# Reading a Nanobody Interface on the DNA Polymerase III Chi Subunit

The target is the chi subunit of DNA polymerase III from Methylophilaceae; the sequence shown may be one domain of it.

Target sequence: MTRIEFFFNVSDKLQHALQLSAKALGKRRKLLIYAQSAAEAQRFQHLLWTQDAVSFHANCSSDDALAAETPLVVMWQEGALPHDDILVNLQAEQPLWFSRFTRLIEIVGVDEADKAAARQRYRFYRDRGYEIRSFDANGGALV

The binder is a nanobody, numbered sequentially along its chain.

Starting binder sequence: QVQLQESGGGLVQPGGSLRLSCAASGTIFVLNDMGWYRQAPGKERELVASIKIFSSTKYAESVEGRFTISRDNVKNTLYLQMNSLKPEDTAMYYCRDEDRGSWGQGTQVTVSS

Here is the predicted structure of the unmutated complex.
């Protein structure tokens, strides 16, 4: 059953996603990053390239020929899912196929509009009985 | 099913302080939108303070700067710290789970000289 983690009060979502990716890849886990748009996906891939001393391939789409061989894949629209380990959601709405993954990571910004959208996703998962853990980037205790 | 139990009310002098607690069972309390409400004799129940999932807070204008809503994730407890209490703060105070619509039984706060 998918375990869900929310990181909230995050000031820079892409930097946080980068930090999560580096940690998970260091543990030899596979990640799929579900970006809001092609532009966001490109920005994230650029950050990976410029800030990561360990080279690895990141795909623009899950249907790239290298997707199954690459431990980190970036996707911005629904398509083939090359991994089933860790999903990082950057979209405003929950990806309905999230339950295929062992772990879902949600990232919530500091502004109220982003928090309001994230509360809808949070309530969706909570009301369906998923295990949720929440982490406050401003130093809140784990639940 | 969530069960809510308020405590910490009592009699206090004007200018005094009280800390109300609301203990929850049945769910992870800190994962819901929560509120404190009060009802004075002959008046309708009114919102005093709220705290949302991801820690956004709101206060009634009459209590802003004097009251603080908070919660303790470890103890699964909602708090209302009430400072600079006034006679008009006299009321029965209720904890509410805003997501489920559940109410506690209430705790009486009386501010009197």
């Amino acid at each position: 059953m998918t375990r869900i983690e929310f990181f909230f009060n995050v000031s820079d979502k892409l930097q946080h996603a980068l930090q999560l990716s580096a940690k998970a890849l260091g543990k030899r886990r596979k990640l799929l990053i579900y970006a809001q748009s092609a532009a966001e996906a490109q920005r994230f891939q650029h950050l990976l390239w410029t800030q990561d001393a360990v080279s690895f391939h990141a795909n623009c789409s899950s249907d790239d020929a290298l997707a199954a061989e690459t431990p980190l894949v970036v996707m911005w629209q629904e398509g083939a899912l090359p991994h089933d380990d860790i999903l990082v959601n950057l979209q405003a709405e929950q990806p309905l196929w999230f339950s295929r993954f062992t772990r879902l990571i949600e990232i919530v910004g500091v502004d109220e509009a982003d928090k309001a959208a994230a509360r809808q996703r949070y309530r969706f998962y909570r009301d369906r009985g998923y295990e949720i853990r929440s982490f406050d980037a401003n130093g809140g205790a784990l639940v | 099913q969530v069960q809510l139990q308020e405590s910490g009310g009592g009699l206090v002098q004007p200018g005094g302080s009280l800390r109300l607690s609301c203990a929850a069972s049945g769910t992870i309390f800190v994962l819901n939108d929560m509120g404190w409400y009060r009802q004075a004799p002959g008046k309708e129940r009114e919102l005093v303070a709220s705290i949302k999932i991801f820690s956004s807070t709101k206060y009634a204008e009459s209590v802003e700067g004097r009251f603080t809503i908070s919660r303790d994730n470890v103890k699964n407890t909602l708090y209302l710290q009430m400072n600079s209490l006034k006679p008009e703060d006299t009321a029965m105070y209720y904890c509410r789970d805003e997501d489920r619509g559940s109410w506690g039984q209430g705790t009486q706060v009386t501010v009197s000289s």

The target site combines a helical face (E112, K115, A118, R119, Y122, R123, R126) with strand residues F6, F8, V108 and I132 and loop residues L142 and V143. It is rich in positive charge, with a greasy patch alongside.

In the starting design, the binder's CDR1 places D33 in a salt bridge with the target's R123, and N32 in a hydrogen bond with R126. In CDR2, F54 fills the greasy patch, I53 lies over R119, Y122 and R123, and S56 hydrogen-bonds to E112 and R119. In CDR3, D99 forms salt bridges with R123 and R126.

Every structure and every verdict here is computed; nothing has been measured. Each candidate changes the parent, meaning the best design so far, and I53L means that the binder's I53 becomes L.

## I53L and D99E

Q: This candidate edits CDR2 and CDR3. In the parent, I53 makes a backbone hydrogen bond to the target's R119 and rests on R119, Y122 and R123, while D99 pairs with R123 and R126. Can near-twins of both residues do the same work?

A: The pair is predicted to impair binding, and the parent stays. The model reaches no reliable placement, so the new contacts cannot be read. Both edits keep the general chemistry, so shape may matter here: E is longer than D, and L branches differently from I. Which edit costs more is unknown.

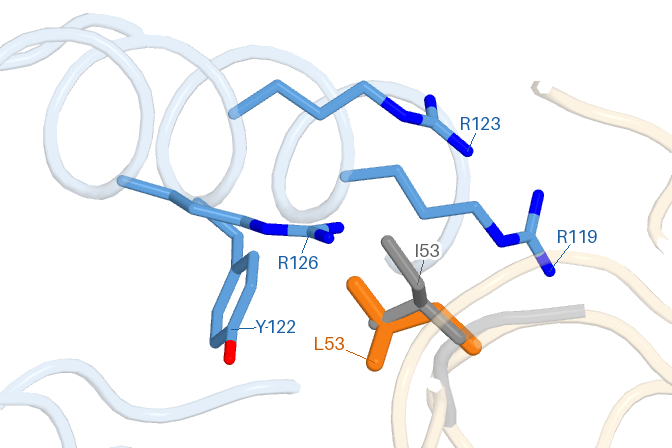
I53L in the binder, with the old side chain in gray, the new one in orange and the target's R119, Y122, R123 and R126 in blue. Here and below, any dashes link polar atoms that lie close in one sampled model; the text counts only contacts that most of the models share.

## I28F and L31H

Q: Both edits fall in CDR1. I28 has no steady contact with the target. L31 lies against the target's Y122 and makes a backbone hydrogen bond to it. What happens when 28 gains a ring and 31 turns polar?

A: Binding is predicted to improve by a wide margin, and this candidate becomes the parent. H31 still lies against Y122, though the backbone bond is gone, and F28 touches nothing steadily. The contacts don't account for so large a gain. One possible inference is that histidine's aromatic ring suits the tyrosine better than leucine does.

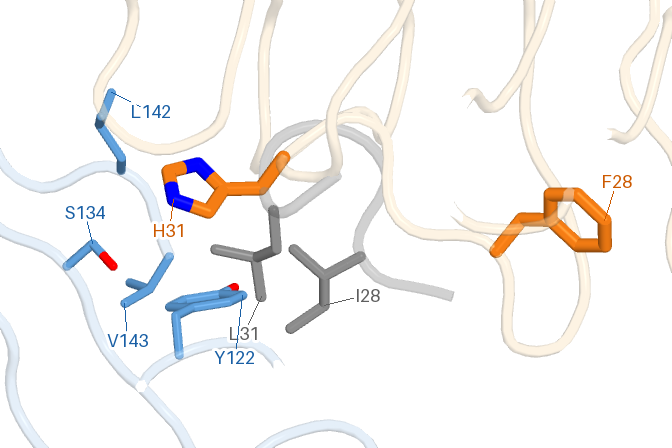
L31H and I28F in the binder, near the target's Y122, S134, L142 and V143.

## H31V and S56W

Q: Now H31, resting on the target's Y122, becomes a small greasy residue. In CDR2, S56, which hydrogen-bonds to E112 and R119, becomes a very large one. Does the site accept the trade?

A: Much weaker binding is predicted, so the parent is unchanged. No trustworthy pose emerges to show where V31 and W56 go. A likely reason is that W is far bulkier than the small polar S it replaces, but the loss of H31 could matter as much.

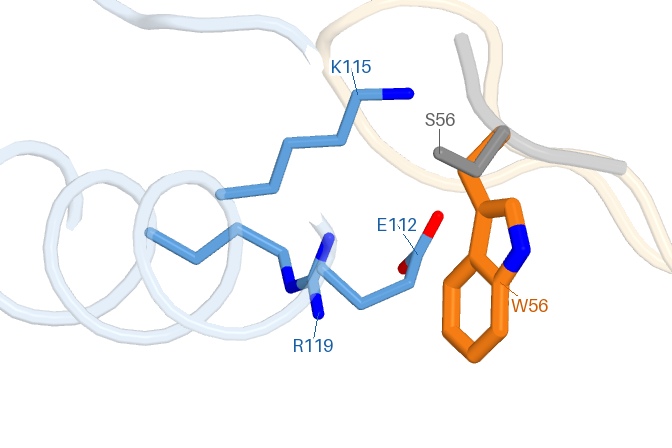
S56W in the binder, near the target's E112, K115 and R119.

## F54M and S56T

Q: F54 reaches the target's F6, F8, V108, K115, A118, R119 and Y122, and S56 bonds to E112 and R119. Will a flexible greasy chain and a slightly larger hydroxyl residue serve instead?

A: This candidate is predicted to impair binding, though not as severely as the previous one. M54 loses K115 and Y122, and T56 keeps only R119. H31 gains hydrogen bonds to Y122 and, through its backbone, to R126, while D99 no longer rests on R126. The shrunken contact of M54 suggests that a flexible chain covers the patch less well than a flat ring, but S56T may share the blame.

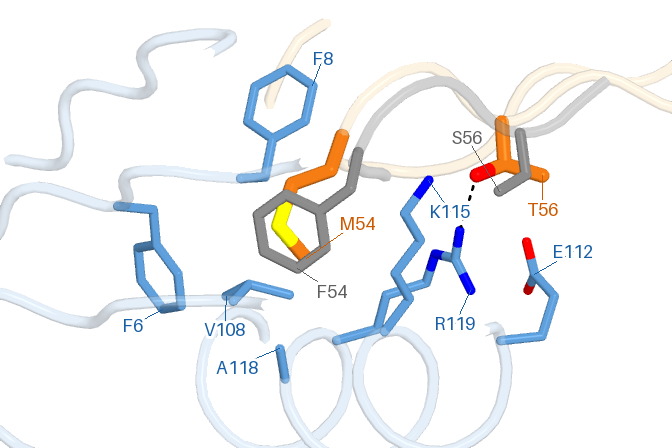
F54M and S56T in the binder, near the target's F6, F8, V108, E112, K115, A118 and R119.

## S55D and S56R

Q: Two neighboring CDR2 serines become charged. S55 only grazes the target's F8, while S56 bonds to E112 and R119. Does adding one negative and one positive charge help?

A: The prediction is a steep loss of binding, and the parent holds. The modelled complex is too uncertain to give new contacts. R56 would bring positive charge close to R119 and K115, which probably repel it, while D55 would put a charge beside greasy F8. The two effects cannot be separated.

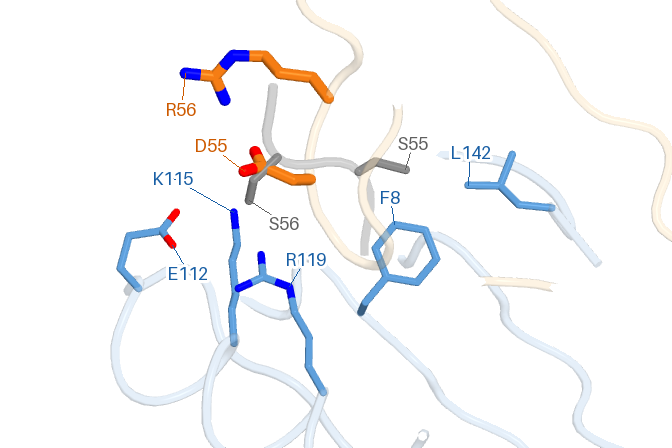
S55D and S56R in the binder, near the target's F8, E112, K115, R119 and L142.

## D33I and F54Y

Q: D33 holds the target's R123 by a salt bridge, and F54 fills the greasy patch. What if the acid becomes greasy and the phenylalanine gains a hydroxyl?

A: Binding is predicted to be far worse, and the parent remains. Neither new residue settles into a dependable position. I33 cannot pair with an arginine, which offers a plausible reason; Y54 keeps the ring but adds a polar group, and its share of the loss is unclear.

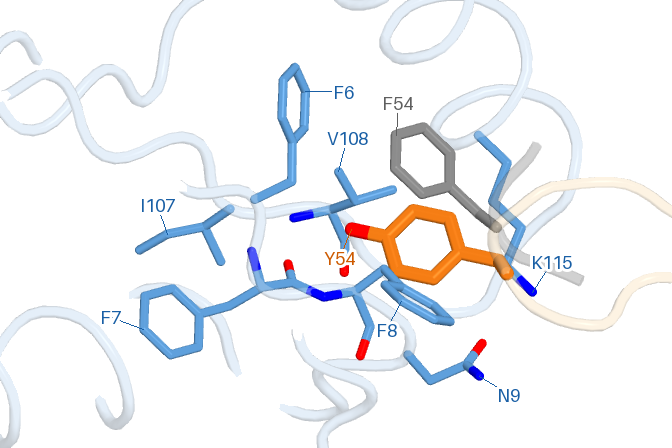
F54Y in the binder, laid onto the parent's pose, near the target's F6, F7, F8, N9, I107, V108 and K115.

## F54I and D99N

Q: F54 keeps its greasy character but loses its ring. D99, which rests on the target's R123 and R126 and pairs with both, keeps its approximate size but loses its charge. Is either feature dispensable?

A: Apparently not both at once: the candidate is predicted to impair binding badly. No reliable contacts can be read for I54 or N99. N cannot form the salt bridges that D makes, and I fills less space than F, so either edit could contribute.

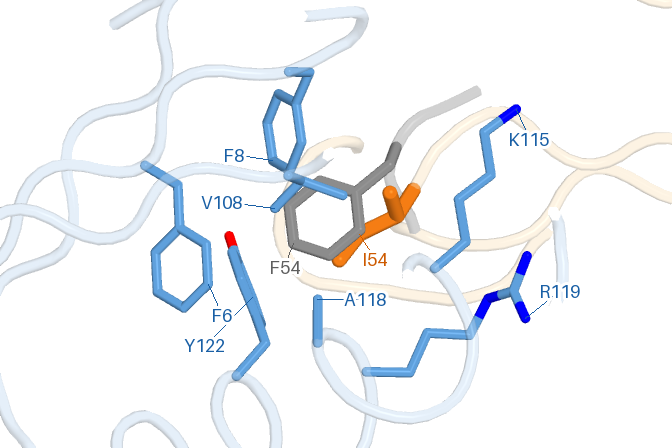
F54I in the binder, near the target's F6, F8, V108, K115, A118, R119 and Y122.

## F29I and V30R

Q: Neither CDR1 residue has a steady contact with the target. F29 becomes another greasy residue, while V30 becomes long and positively charged. Can an idle position be put to work?

A: Yes, by this prediction: binding improves, and the candidate becomes the parent. R30's side chain hydrogen-bonds to the backbone of the target's I132. H31 now hydrogen-bonds to Y122, makes a backbone bond to R126 and rests on R126, while I29 still touches nothing steadily. The long polar arm of R30 probably helps, though F29I cannot be ruled out.

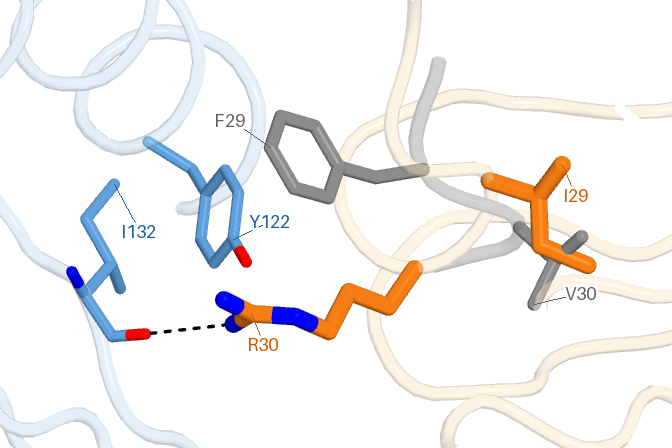
V30R and F29I in the binder, near the target's Y122 and I132.

## D33G and D99N

Q: This candidate removes both acids that face the target's arginines: D33, paired with R123, and D99, paired with R123 and R126. How much does the site depend on them?

A: A great deal, it seems, as binding is predicted to fall sharply. The model gives no firm position for G33 or N99. The likely reason is charge, since neither replacement can form a salt bridge. The parent is kept.

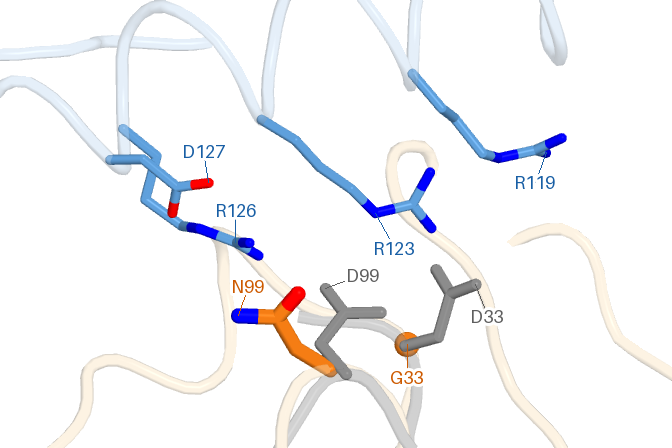
D99N and D33G in the binder, laid onto the parent's pose, near the target's R119, R123, R126 and D127.

## D33N and I53L

Q: D33 loses its charge but little of its size. I53, with its backbone bond to the target's R119 and its cover over R119, Y122 and R123, becomes L. Is this a gentler change?

A: Not in the prediction, which is again far worse than the parent. This time the contacts are visible. N33 merely brushes R119 and R123, L53 keeps its backbone bond but loses R123, and D99 loses its salt bridge with R123. F54 gains a backbone bond to K115. The weakened hold on R123 fits the loss of charge at 33, with I53L possibly adding to it.

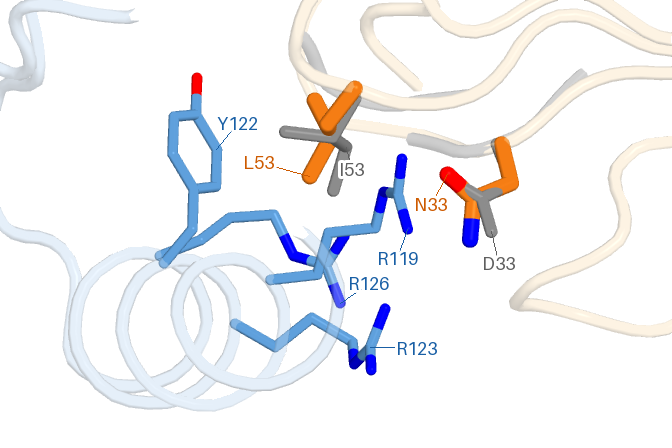
I53L and D33N in the binder, near the target's R119, Y122, R123 and R126.

## H31Q and I53S

Q: H31 bonds to the target's Y122, makes a backbone bond to R126 and rests on both. It becomes a polar residue without a ring, while I53 becomes small and polar. What survives?

A: Too little, as binding is predicted to be much poorer. Q31 rests on Y122 and S134 but loses R126 and both hydrogen bonds. S53 keeps its backbone bond to R119 but no longer covers Y122 or R123. F54 gains a backbone bond to K115, and K52 moves out of its like-charge closeness to R119, yet neither change rescues the candidate. Lost contact area is a reasonable explanation, shared between the edits.

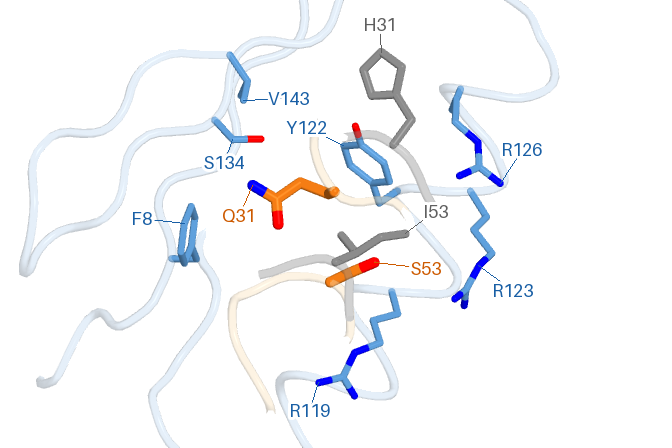
H31Q and I53S in the binder, near the target's F8, R119, Y122, R123, R126, S134 and V143.

## H31N and F54I

Q: Both rings go. H31, on the target's Y122 and R126, becomes a short amide, and F54, in the greasy patch, becomes I. Can ringless side chains hold these two places?

A: The model expects a large loss of binding, and the parent stays. It offers no dependable view of N31 or I54. Both replacements are smaller and lack an aromatic ring, which may leave the target less well covered.

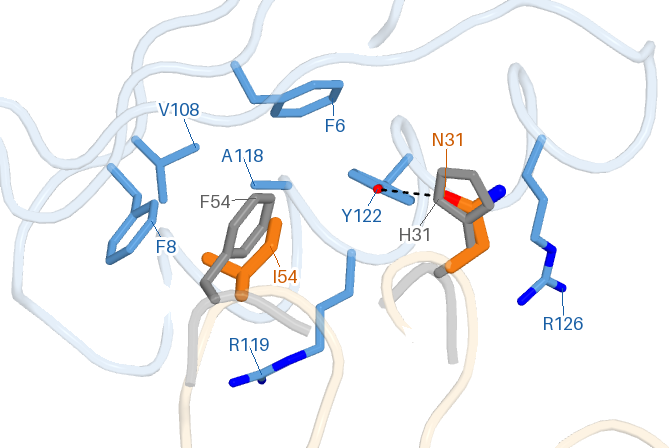
F54I and H31N in the binder, near the target's F6, F8, V108, A118, R119, Y122 and R126.

## H31Y and F54Q

Q: Here 31 keeps a ring, larger than histidine's, while F54 becomes a polar amide facing the target's F6, F8 and V108. Does the ring at 31 compensate?

A: It does not: binding is predicted to be greatly impaired. The placement is too unsure to show new contacts. Q54 puts polarity against a greasy surface, a probable cost, but H31Y may also hurt.

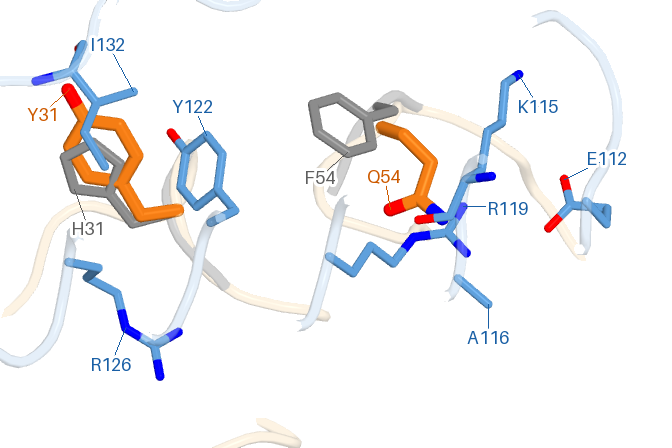
H31Y and F54Q in the binder, laid onto the parent's pose, near the target's E112, K115, A116, R119, Y122, R126 and I132.

## I53W and D99Y

Q: I53 becomes much larger, and D99 swaps its charge for an aromatic ring. Can added bulk replace the salt bridges to the target's R123 and R126?

A: The prediction says no, with binding far worse than the parent's. Neither W53 nor Y99 has a trustworthy pose. Y99 cannot supply the lost negative charge, which may explain part of the damage; W53 may simply be too big.

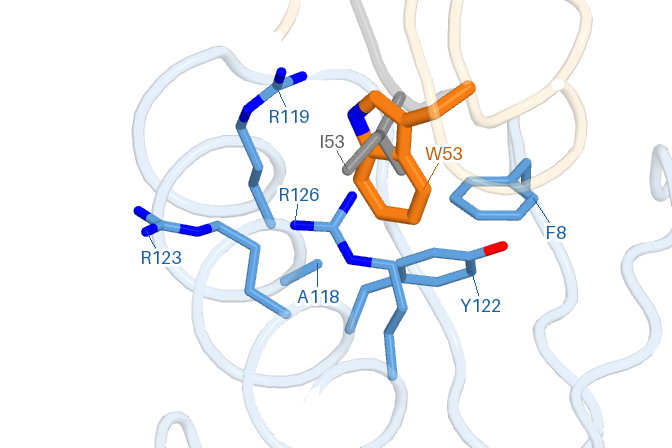
I53W in the binder, near the target's F8, A118, R119, Y122, R123 and R126.

## F28I and S55N

Q: F28 has no steady contact and returns to the I of the starting design. S55, also without one, becomes a larger polar residue. Can such quiet positions matter?

A: They can: this candidate is predicted to improve binding and becomes the parent. N55 now grazes the target's F8, I28 remains without steady contact, and F54 gives up K115. These small shifts don't explain the gain, and neither edit can claim it alone.

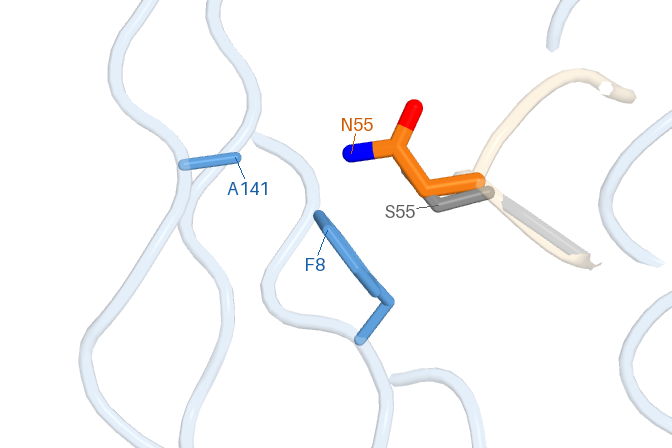
S55N in the binder, near the target's F8 and A141.

## The best design

The best design overall is this one, predicted to bind far better than the start. It differs from the start by F29I, V30R, L31H and S55N.

Final binder sequence: QVQLQESGGGLVQPGGSLRLSCAASGTIIRHNDMGWYRQAPGKERELVASIKIFNSTKYAESVEGRFTISRDNVKNTLYLQMNSLKPEDTAMYYCRDEDRGSWGQGTQVTVSS

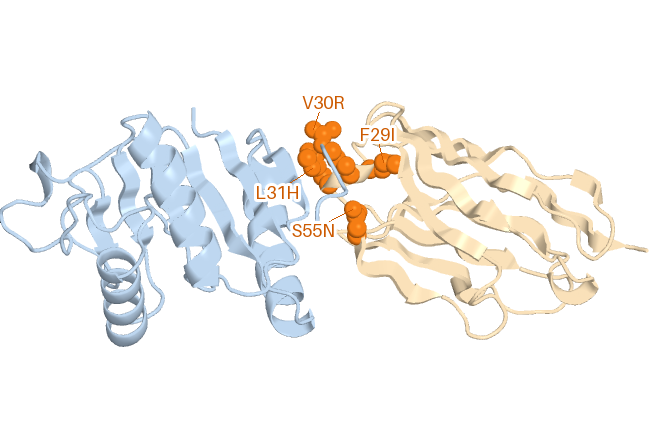
The whole complex, with the target in pale blue, the binder in pale orange and the side chains that differ from the start as orange spheres.

## What this target wants from a binder

The predictions favor negative charge facing the target's R123 and R126. D33 and D99 supply it, and every candidate that replaces either one fares worse. Even E99, which keeps the charge, belongs to a losing pair.

At 54, they favor a flat, greasy ring against F6, F8, V108 and A118. M, Y, I and Q all appear in weaker candidates. I53 suits its place over R119, Y122 and R123 better than L, S or W seem to, and H31 is favored beside Y122 and R126 over L, V, Q, N or Y. S56 does best small and polar, near R119; T, W and R all accompany losses.

At the edges, R30 and N55 both arrive in improved candidates. In the final model R30 rests on V143, no longer showing its bond to I132. Avoid neutralizing the acids, putting polarity into the greasy patch, or crowding positive charge near R119. Since every edit here is tested with a partner, these are leanings, not separate proofs.